The nanobody covered a largely helical face of an anti-sigma factor antagonist from Actinomycetota. Leucine, valine, methionine and cysteine side chains made a hydrophobic patch there, with arginines and aspartates around the rim and a loop exposing its backbone along one side.

Target: MQLDVQRYARDTCVVLAVLGELDLAGAPRLRQSVVSETATGIRHLVLDLTAVDFIDSTGLGVVVGALRRLRAHDAELSVVCPEQRIRRVFEMCDLDRVFTLHETVDDAVSARESV

Starting nanobody: EVQLVESGGGLVQPGGSLRLSCAASGFSLNDGYPIHWVRRAPGKGEELVARIFPLADFTYYADSVKGRFTISADISKNTAYLQMNSLRVEDTAVYYCARGKVVAGSRGAALYLDHWGQGTLVTVSS

In silico complex, binder last:
Amino acid sequence: MQLDVQRYARDTCVVLAVLGELDLAGAPRLRQSVVSETATGIRHLVLDLTAVDFIDSTGLGVVVGALRRLRAHDAELSVVCPEQRIRRVFEMCDLDRVFTLHETVDDAVSARESV
Amino acid sequence: EVQLVESGGGLVQPGGSLRLSCAASGFSLNDGYPIHWVRRAPGKGEELVARIFPLADFTYYADSVKGRFTISADISKNTAYLQMNSLRVEDTAVYYCARGKVVAGSRGAALYLDHWGQGTLVTVSS
Repeated sequence: MQLDVQRYARDTCVVLAVLGELDLAGAPRLRQSVVSETATGIRHLVLDLTAVDFIDSTGLGVVVGALRRLRAHDAELSVVCPEQRIRRVFEMCDLDRVFTLHETVDDAVSARESV
Repeated sequence: EVQLVESGGGLVQPGGSLRLSCAASGFSLNDGYPIHWVRRAPGKGEELVARIFPLADFTYYADSVKGRFTISADISKNTAYLQMNSLRVEDTAVYYCARGKVVAGSRGAALYLDHWGQGTLVTVSS
């Protein structure tokens, strides 16, 4: 399945809903979307991985790189990842200590705190 | 062809320092793969010493080396490093550089080290 990224606004957050396979072929699309959003000066980005059905090291690298980019701009990244098998990738790499993995976009938006 | 080549091992006295290098080829550290240092001491299994996600400069260390070892990456040289300070006799091992591969799909999630270097021997002895 080809990767798609759908952008929408919620309150002061921008949500990037990621659909499909987050792998070598799809990763550039997500990376470009993150770069574009950080250039606009956003303070909180939400990566919604609910519709991701496959992720590999390259895809994970883009998510980790997004965190670094947001932090370099004093912005916050939240990740929505309800699927346990996808969430387990973060846990296996000890990234659940770095990312707060939310169940829903509503949780990610409403749990946002001042930085 | 993916290759990892370690260098910098040798004989050092307790309290000394060494810097290991891991030159990568056949892929870029900019591709997002985590890089690991794993060691194997005589008669013991493998121990994950450190891991880095080079793009994020995000690191993990085993408790046994925290505060003494530092993993880093230079993306422009496509090389990862392990700075080992305050070395102890129990740090004696063959140190391997390895590339991590994760995948999660319909059959669940897996993490494994898919490419390994040849190893470099570190001996800490008075």

All structures and outcomes here came from computation, and none was measured in the laboratory. Residues are numbered sequentially along each chain, not by an antibody scheme. Each mutant was made from the running best, and its edits were carried forward only if the prediction improved.

## N30D/L55A

The nanobody's Asn30, in CDR1, had no consistent contact, while Leu55, in CDR2, hydrogen-bonded through its backbone to target Arg68. With N30D/L55A the design was predicted to bind better, and it became the running best. Ala55 kept the backbone bond, and Asp30 formed a salt bridge with the same arginine. That charge pair was the likely benefit, although the edits were not tested separately.

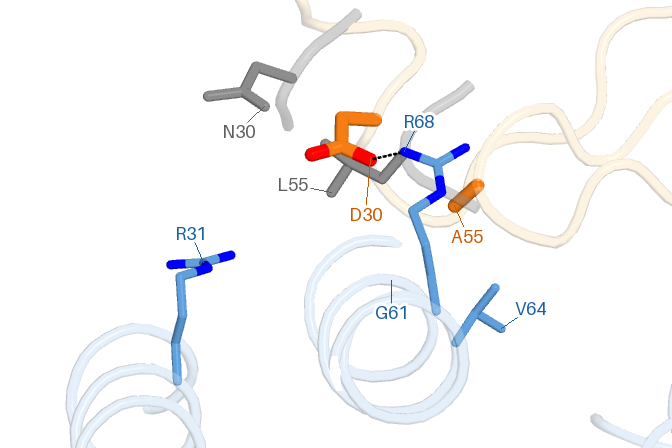
N30D/L55A near target Val64 and Arg68, with old side chains gray, new ones orange and target residues blue. These views use one predicted model apiece and draw its polar contacts as dashes; the text goes by what most predictions agree on, which may be fewer bonds.

## K101V

K101V replaced a CDR3 lysine that only grazed target Ser57. Predicted binding was essentially unchanged. Valine made the same marginal contact, suggesting that the lysine's charge and length mattered little.

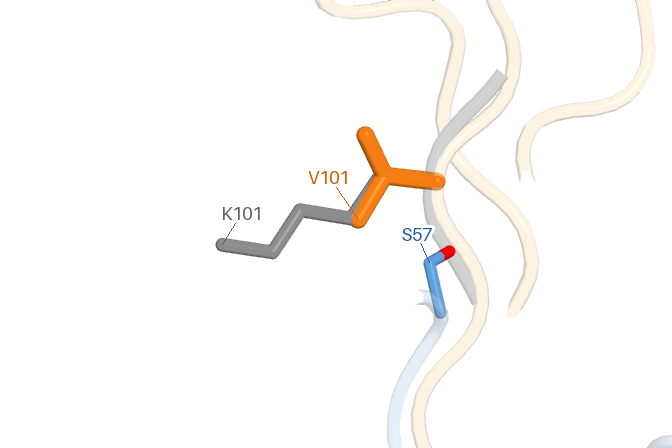
K101V beside target Ser57.

## A55I

A55I put a larger side chain on the residue whose backbone bonded to target Arg68. The mutant was predicted to bind about as well as the running best, so alanine stayed. Isoleucine preserved the bond and rested against target Val64 and Gly65, but the added packing brought no evident benefit.

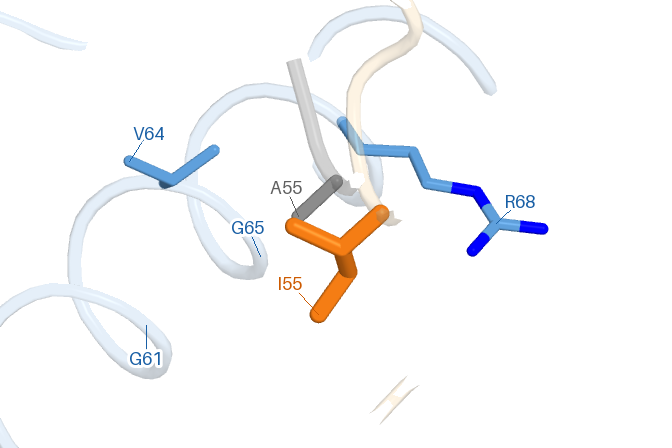
A55I with target Val64, Gly65 and Arg68.

## D57G/F58I

In CDR2, D57G/F58I changed an aspartate with no lasting target contact and a phenylalanine lying against target Asp94, Arg97 and Val98. This was a far better predicted binder, and both edits were kept. Ile58 touched the same residues and Gly57 remained free of the target, while the nanobody's Pro34 now met target Cys93.

These contacts hardly explained so large a gain. Glycine may have let the loop settle, or removing a negative charge may have eased repulsion from target Asp94, but neither edit could be credited alone.

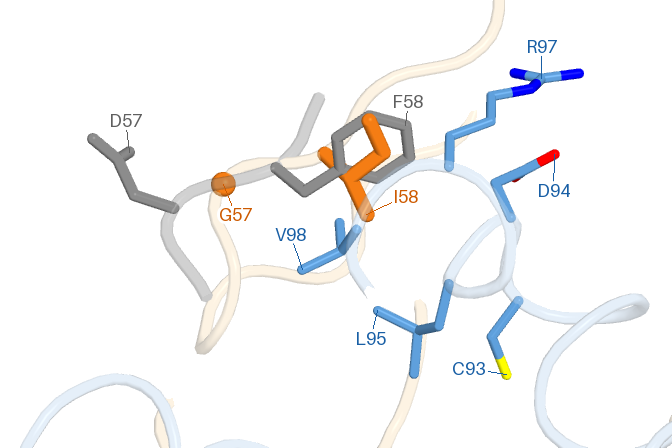
D57G/F58I with target Asp94, Arg97 and Val98.

## G100R

Gly100, in CDR3, made only glancing contact with target Ser57. G100R was predicted to bind far more weakly. The arginine brushed target Ser57, Met92 and Cys93 without finding a salt bridge. Some contacts appeared elsewhere, but the nanobody's Pro34 came away from target Cys93, and its Ala109 from target Met92. A bulky, charged group probably fitted badly beside this hydrophobic patch.

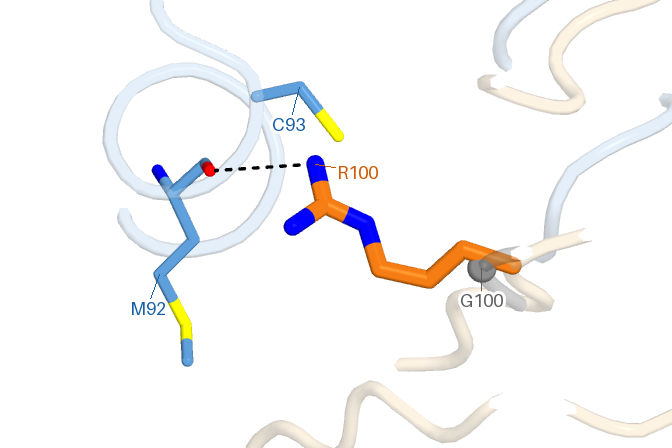
G100R beside target Met92 and Cys93.

## P34L

P34L altered the CDR1 proline resting on target Cys93. The mutant was predicted to bind more tightly and became the running best. Leu34 kept that contact, and the nanobody's Gly32 gained a backbone-to-backbone hydrogen bond with target Ser57. Leucine may have fitted the nonpolar surface better, or releasing proline's ring constraint may have let CDR1 adjust.

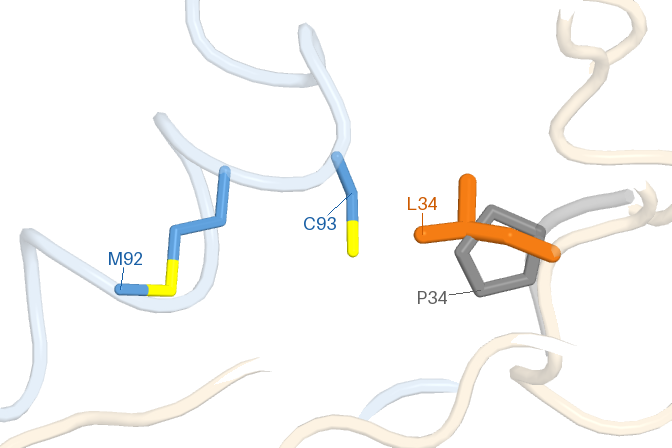
P34L beside target Met92 and Cys93.

## A104M/A110I

A104M/A110I enlarged two CDR3 alanines. Ala104 paired its backbone with that of target Ile55 and touched target Ile86, while Ala110 skimmed target Met92. The result was a poorer predicted binder.

Met104 kept the pairing and spread across target Asp53, Phe54, Ile55, Arg85, Ile86 and Val89, while Ile110 stayed peripheral. However, the nanobody's Gly105 lost its bond to target Arg85, and its Gly32 lost the backbone pairing with target Ser57. Methionine may have won its wider contact by displacing the loop, though a cost from Ile110 could not be excluded.

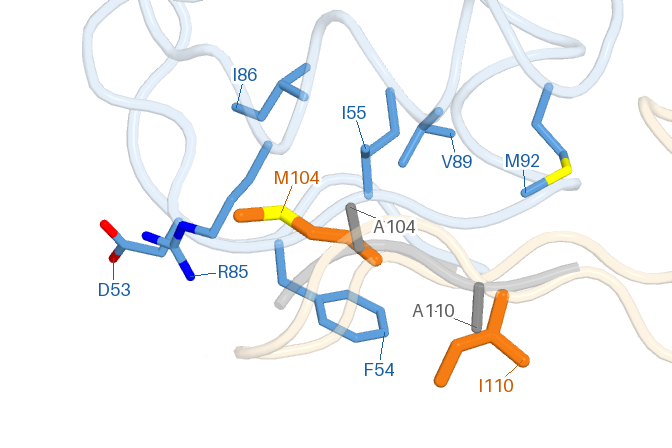
A104M/A110I with target Phe54, Ile55, Arg85, Ile86 and Met92.

## L34A/F53Y

The nanobody's Leu34 lay against target Cys93, and its Phe53 sat among target Leu60, Val64, Cys93 and Leu95. L34A/F53Y was predicted to bind far worse. Ala34 no longer held a contact, whereas Tyr53 kept the same neighbours. Lost packing at position 34, a hydroxyl forced into hydrophobic surroundings at 53, or both could have been responsible.

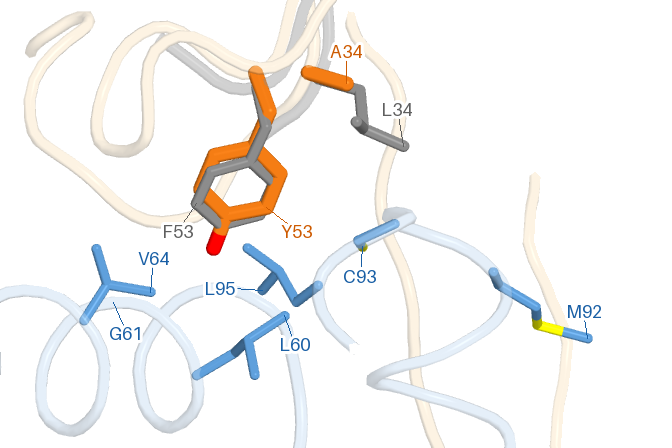
L34A/F53Y with target Leu60, Val64, Cys93 and Leu95.

## V103S

V103S put a small polar residue in place of the CDR3 valine touching target Phe54. The prediction hardly moved. Serine contacted target Phe54 and Asp56, so a hydrophobic side chain seemed unnecessary here. The backbone pairing of nanobody Gly32 with target Ser57 disappeared without a net penalty.

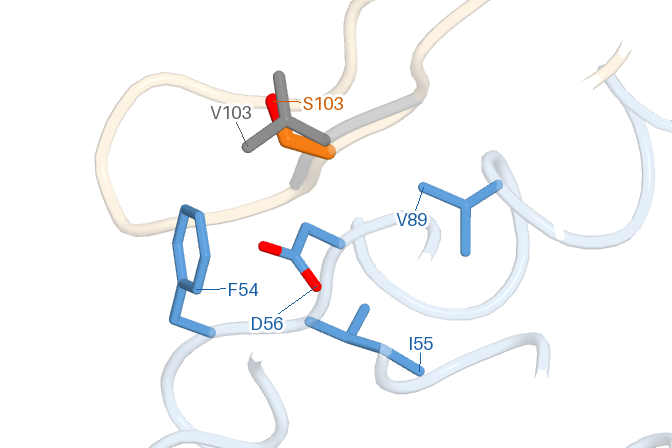
V103S beside target Phe54 and Asp56.

## S106P/A109S

Further along CDR3, Ser106 lightly touched target Asp53 and Arg85, and Ala109 leaned on target Arg88 and Met92. S106P/A109S was a comparable predicted binder. Pro106 just reached Arg85, while Ser109 kept the packing and added a hydrogen bond to that arginine's backbone. The new bond may only have repaid the cost of taking the hydroxyl out of water.

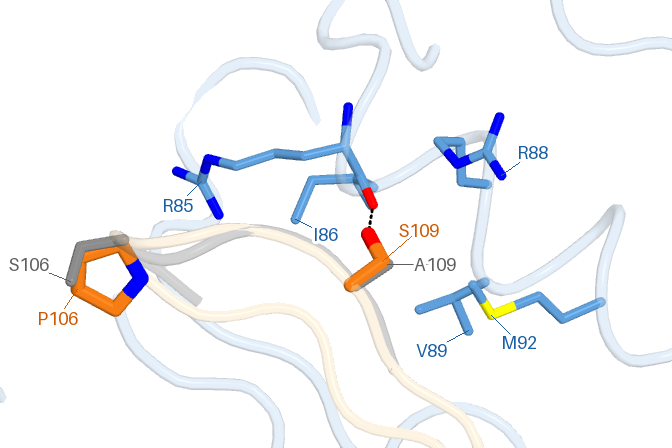
S106P/A109S with target Arg85, Arg88 and Met92.

## L34I/G105F

L34I/G105F changed the leucine on target Cys93 and the CDR3 glycine whose backbone bonded to target Arg85. This mutant was predicted to bind more weakly. Both contacts survived and Phe105 reached target Phe54, but the nanobody's Ala109 left target Met92. Isoleucine's branching close to the backbone or the new ring could have disturbed the fit, and the contacts did not say which.

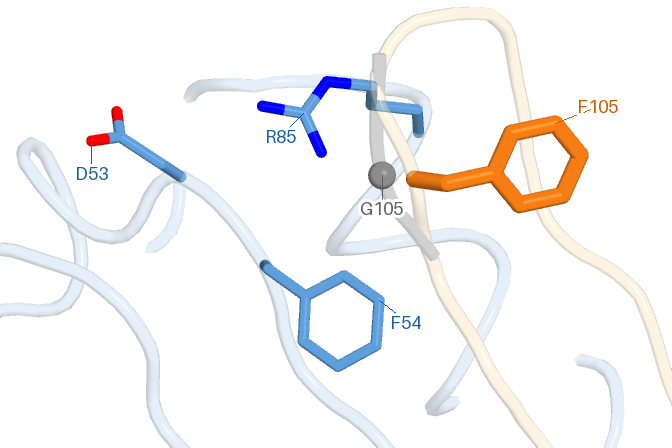
G105F with target Asp53, Phe54 and Arg85.

## Y33Q/G105W

The nanobody's Tyr33 rested on target Ser57, and its Gly105 bonded to target Arg85. Y33Q/G105W left predicted binding about where it was. Gln33 scarcely reached Ser57, while Trp105 kept the backbone bond and met target Phe54. The nanobody again lost the Ala109 contact with target Met92, along with the Gly32 backbone pairing.

Tolerance of so large a ring cast some suspicion on Ile34 in the previous mutant, although the two edits here might have offset each other.

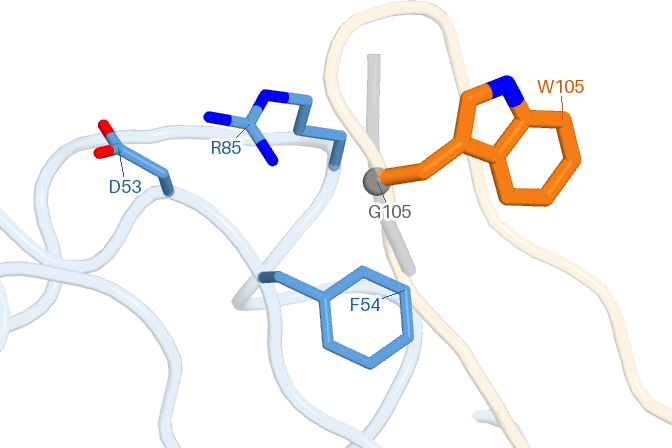
G105W with target Asp53, Phe54 and Arg85.

## T59Y/G105D

T59Y/G105D replaced residues that hydrogen-bonded through their backbones, Thr59 to target Arg97 and Gly105 to target Arg85. The mutant was predicted to bind neither better nor worse. Tyr59 lost its bond and only brushed Arg97. Asp105 kept its own and touched target Phe54, but formed no salt bridge with Arg85. The backbone bond at 105 thus seemed indifferent to the side chain carried there.

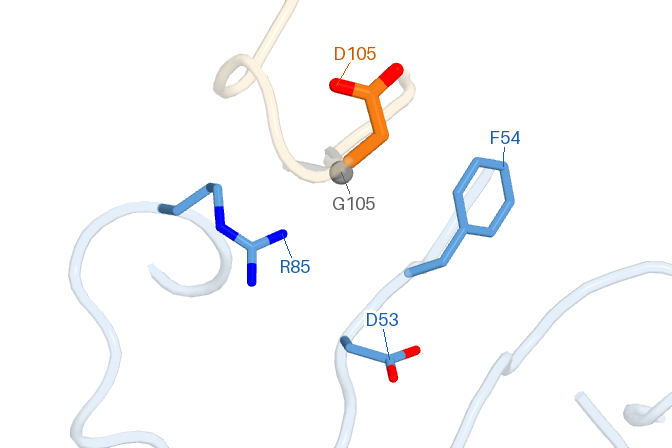
G105D with target Asp53, Phe54 and Arg85.

## D30T/G32A

In CDR1, Asp30 held the salt bridge to target Arg68, and Gly32 hydrogen-bonded through its backbone to target Ser57. D30T/G32A made a far poorer predicted binder. Thr30 hardly touched Arg68. Ala32 contacted target Leu60 and still bonded to Ser57, though no longer backbone to backbone.

That pairing had been lost harmlessly before, so the missing salt bridge was the likelier cause, but crowding by the new methyl group remained possible.

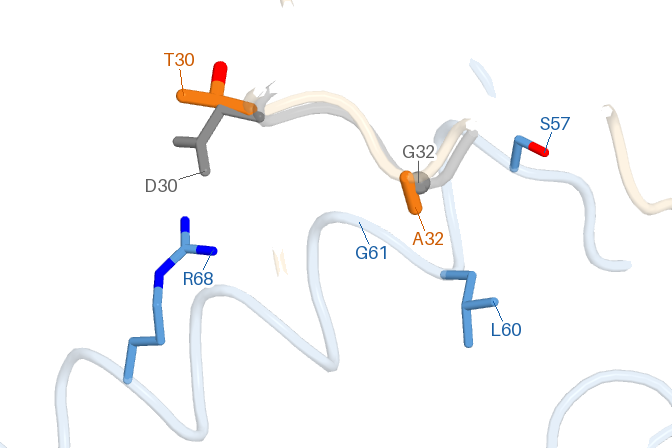
D30T/G32A with target Ser57, Leu60 and Arg68.

## V103I/A110V

V103I/A110V added bulk to Val103, which lay on target Phe54, and to Ala110, at the fringe of target Met92. Predicted binding stayed level. Both new residues kept the old contacts, and the nanobody's Gly32 again lost its backbone pairing. Apparently neither site offered a cavity worth filling.

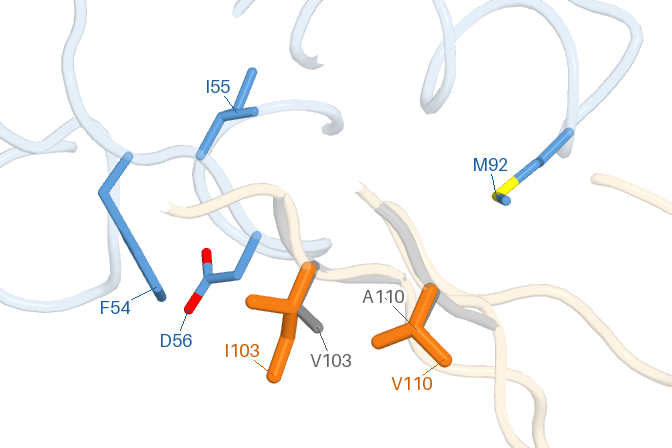
V103I/A110V with target Phe54 and Met92.

## V102H

Val102, in CDR3, hydrogen-bonded through its backbone to target Ser57 and nestled among target Ser57, Val89 and Cys93. V102H was predicted to bind far worse. The mutant could not be placed reliably on the target, leaving no new contacts to interpret. Judging from the valine's surroundings, a larger and more polar ring probably did not fit.

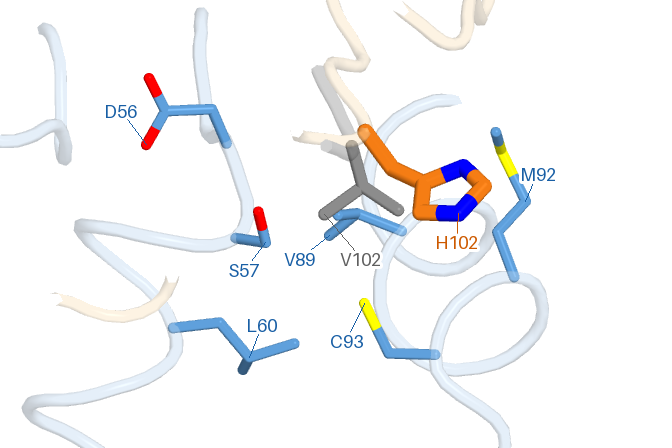
V102H with target Ser57, Val89 and Cys93.

## A55M

A55M lengthened the CDR2 alanine whose backbone bonded to target Arg68. The design was predicted to bind much as before. Methionine lay against target Gly61 and Val64, while the Arg68 bond and the nanobody's Gly32 backbone pairing were lost. As with isoleucine, more packing from this position gave no net advantage.

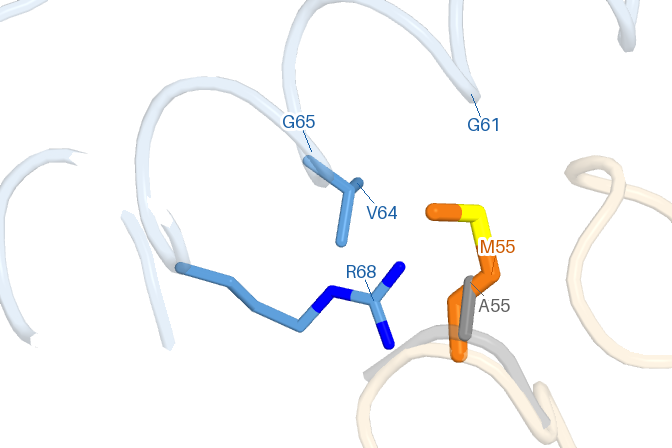
A55M with target Gly61, Val64 and Arg68.

## G32Y/A56F

G32Y/A56F placed aromatic rings at Gly32, which bonded to target Ser57, and Ala56, which grazed target Val64 and Leu95. The mutant was predicted to bind far more weakly. Tyr32 gave up the Ser57 bonds and lay on target Gly61, while Phe56 met target Val64 and Arg68. The nanobody's Phe53 lost contact with target Leu60 and Val64, suggesting that one or both rings had propped it away from the hydrophobic patch.

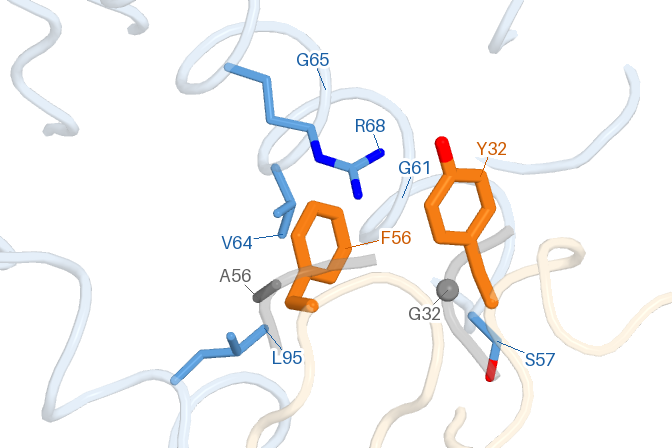
G32Y/A56F with target Ser57, Gly61, Val64 and Arg68.

## The final design

The best design overall carried N30D/P34L/L55A/D57G/F58I. It was predicted to bind far better than the starting nanobody, and its interface was modelled with confidence.

Final nanobody: EVQLVESGGGLVQPGGSLRLSCAASGFSLDDGYLIHWVRRAPGKGEELVARIFPAAGITYYADSVKGRFTISADISKNTAYLQMNSLRVEDTAVYYCARGKVVAGSRGAALYLDHWGQGTLVTVSS

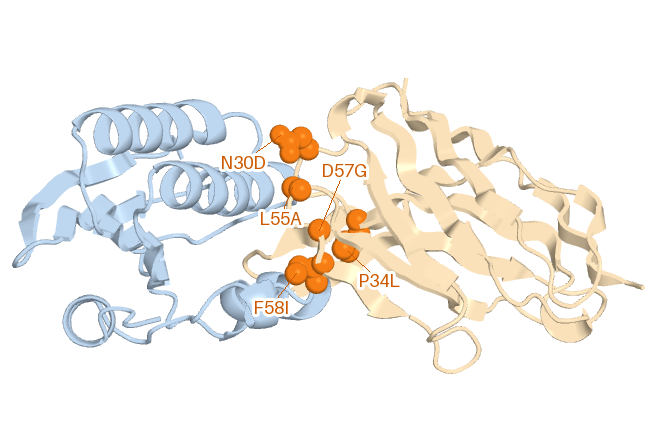
The whole final complex, with the target pale blue, the nanobody pale orange and side chains that differ from the start as orange spheres.

## What the target wanted

The predictions favored close-fitting hydrophobic side chains at the centre: the nanobody's Phe53 on target Leu60, Val64, Cys93 and Leu95, its Val102 against target Val89 and Cys93, and its Leu34 on that same cysteine. At the rim they favored complementary charges, with nanobody Asp30 facing target Arg68. Nanobody Arg51 paired with target Asp94 and nanobody Leu111 covered target Met92, though neither was varied. In CDR2, Gly57 and Ile58 were favored as a pair.

CDR3 also held on through its backbone, with positions 102, 104 and 105 bonding to target Ser57, Ile55 and Arg85, respectively. Nanobody positions 55, 101 and 103 tolerated single substitutions without gain, and 105 accepted very different side chains in paired edits.

The predictions argued for keeping nanobody position 100 small and, on the less certain evidence of paired edits, positions 32, 56 and 104 too. The things to avoid were bulk at those sites and polar or charged groups in the hydrophobic centre. Extra contacts alone did not improve predicted binding, particularly when they displaced existing ones.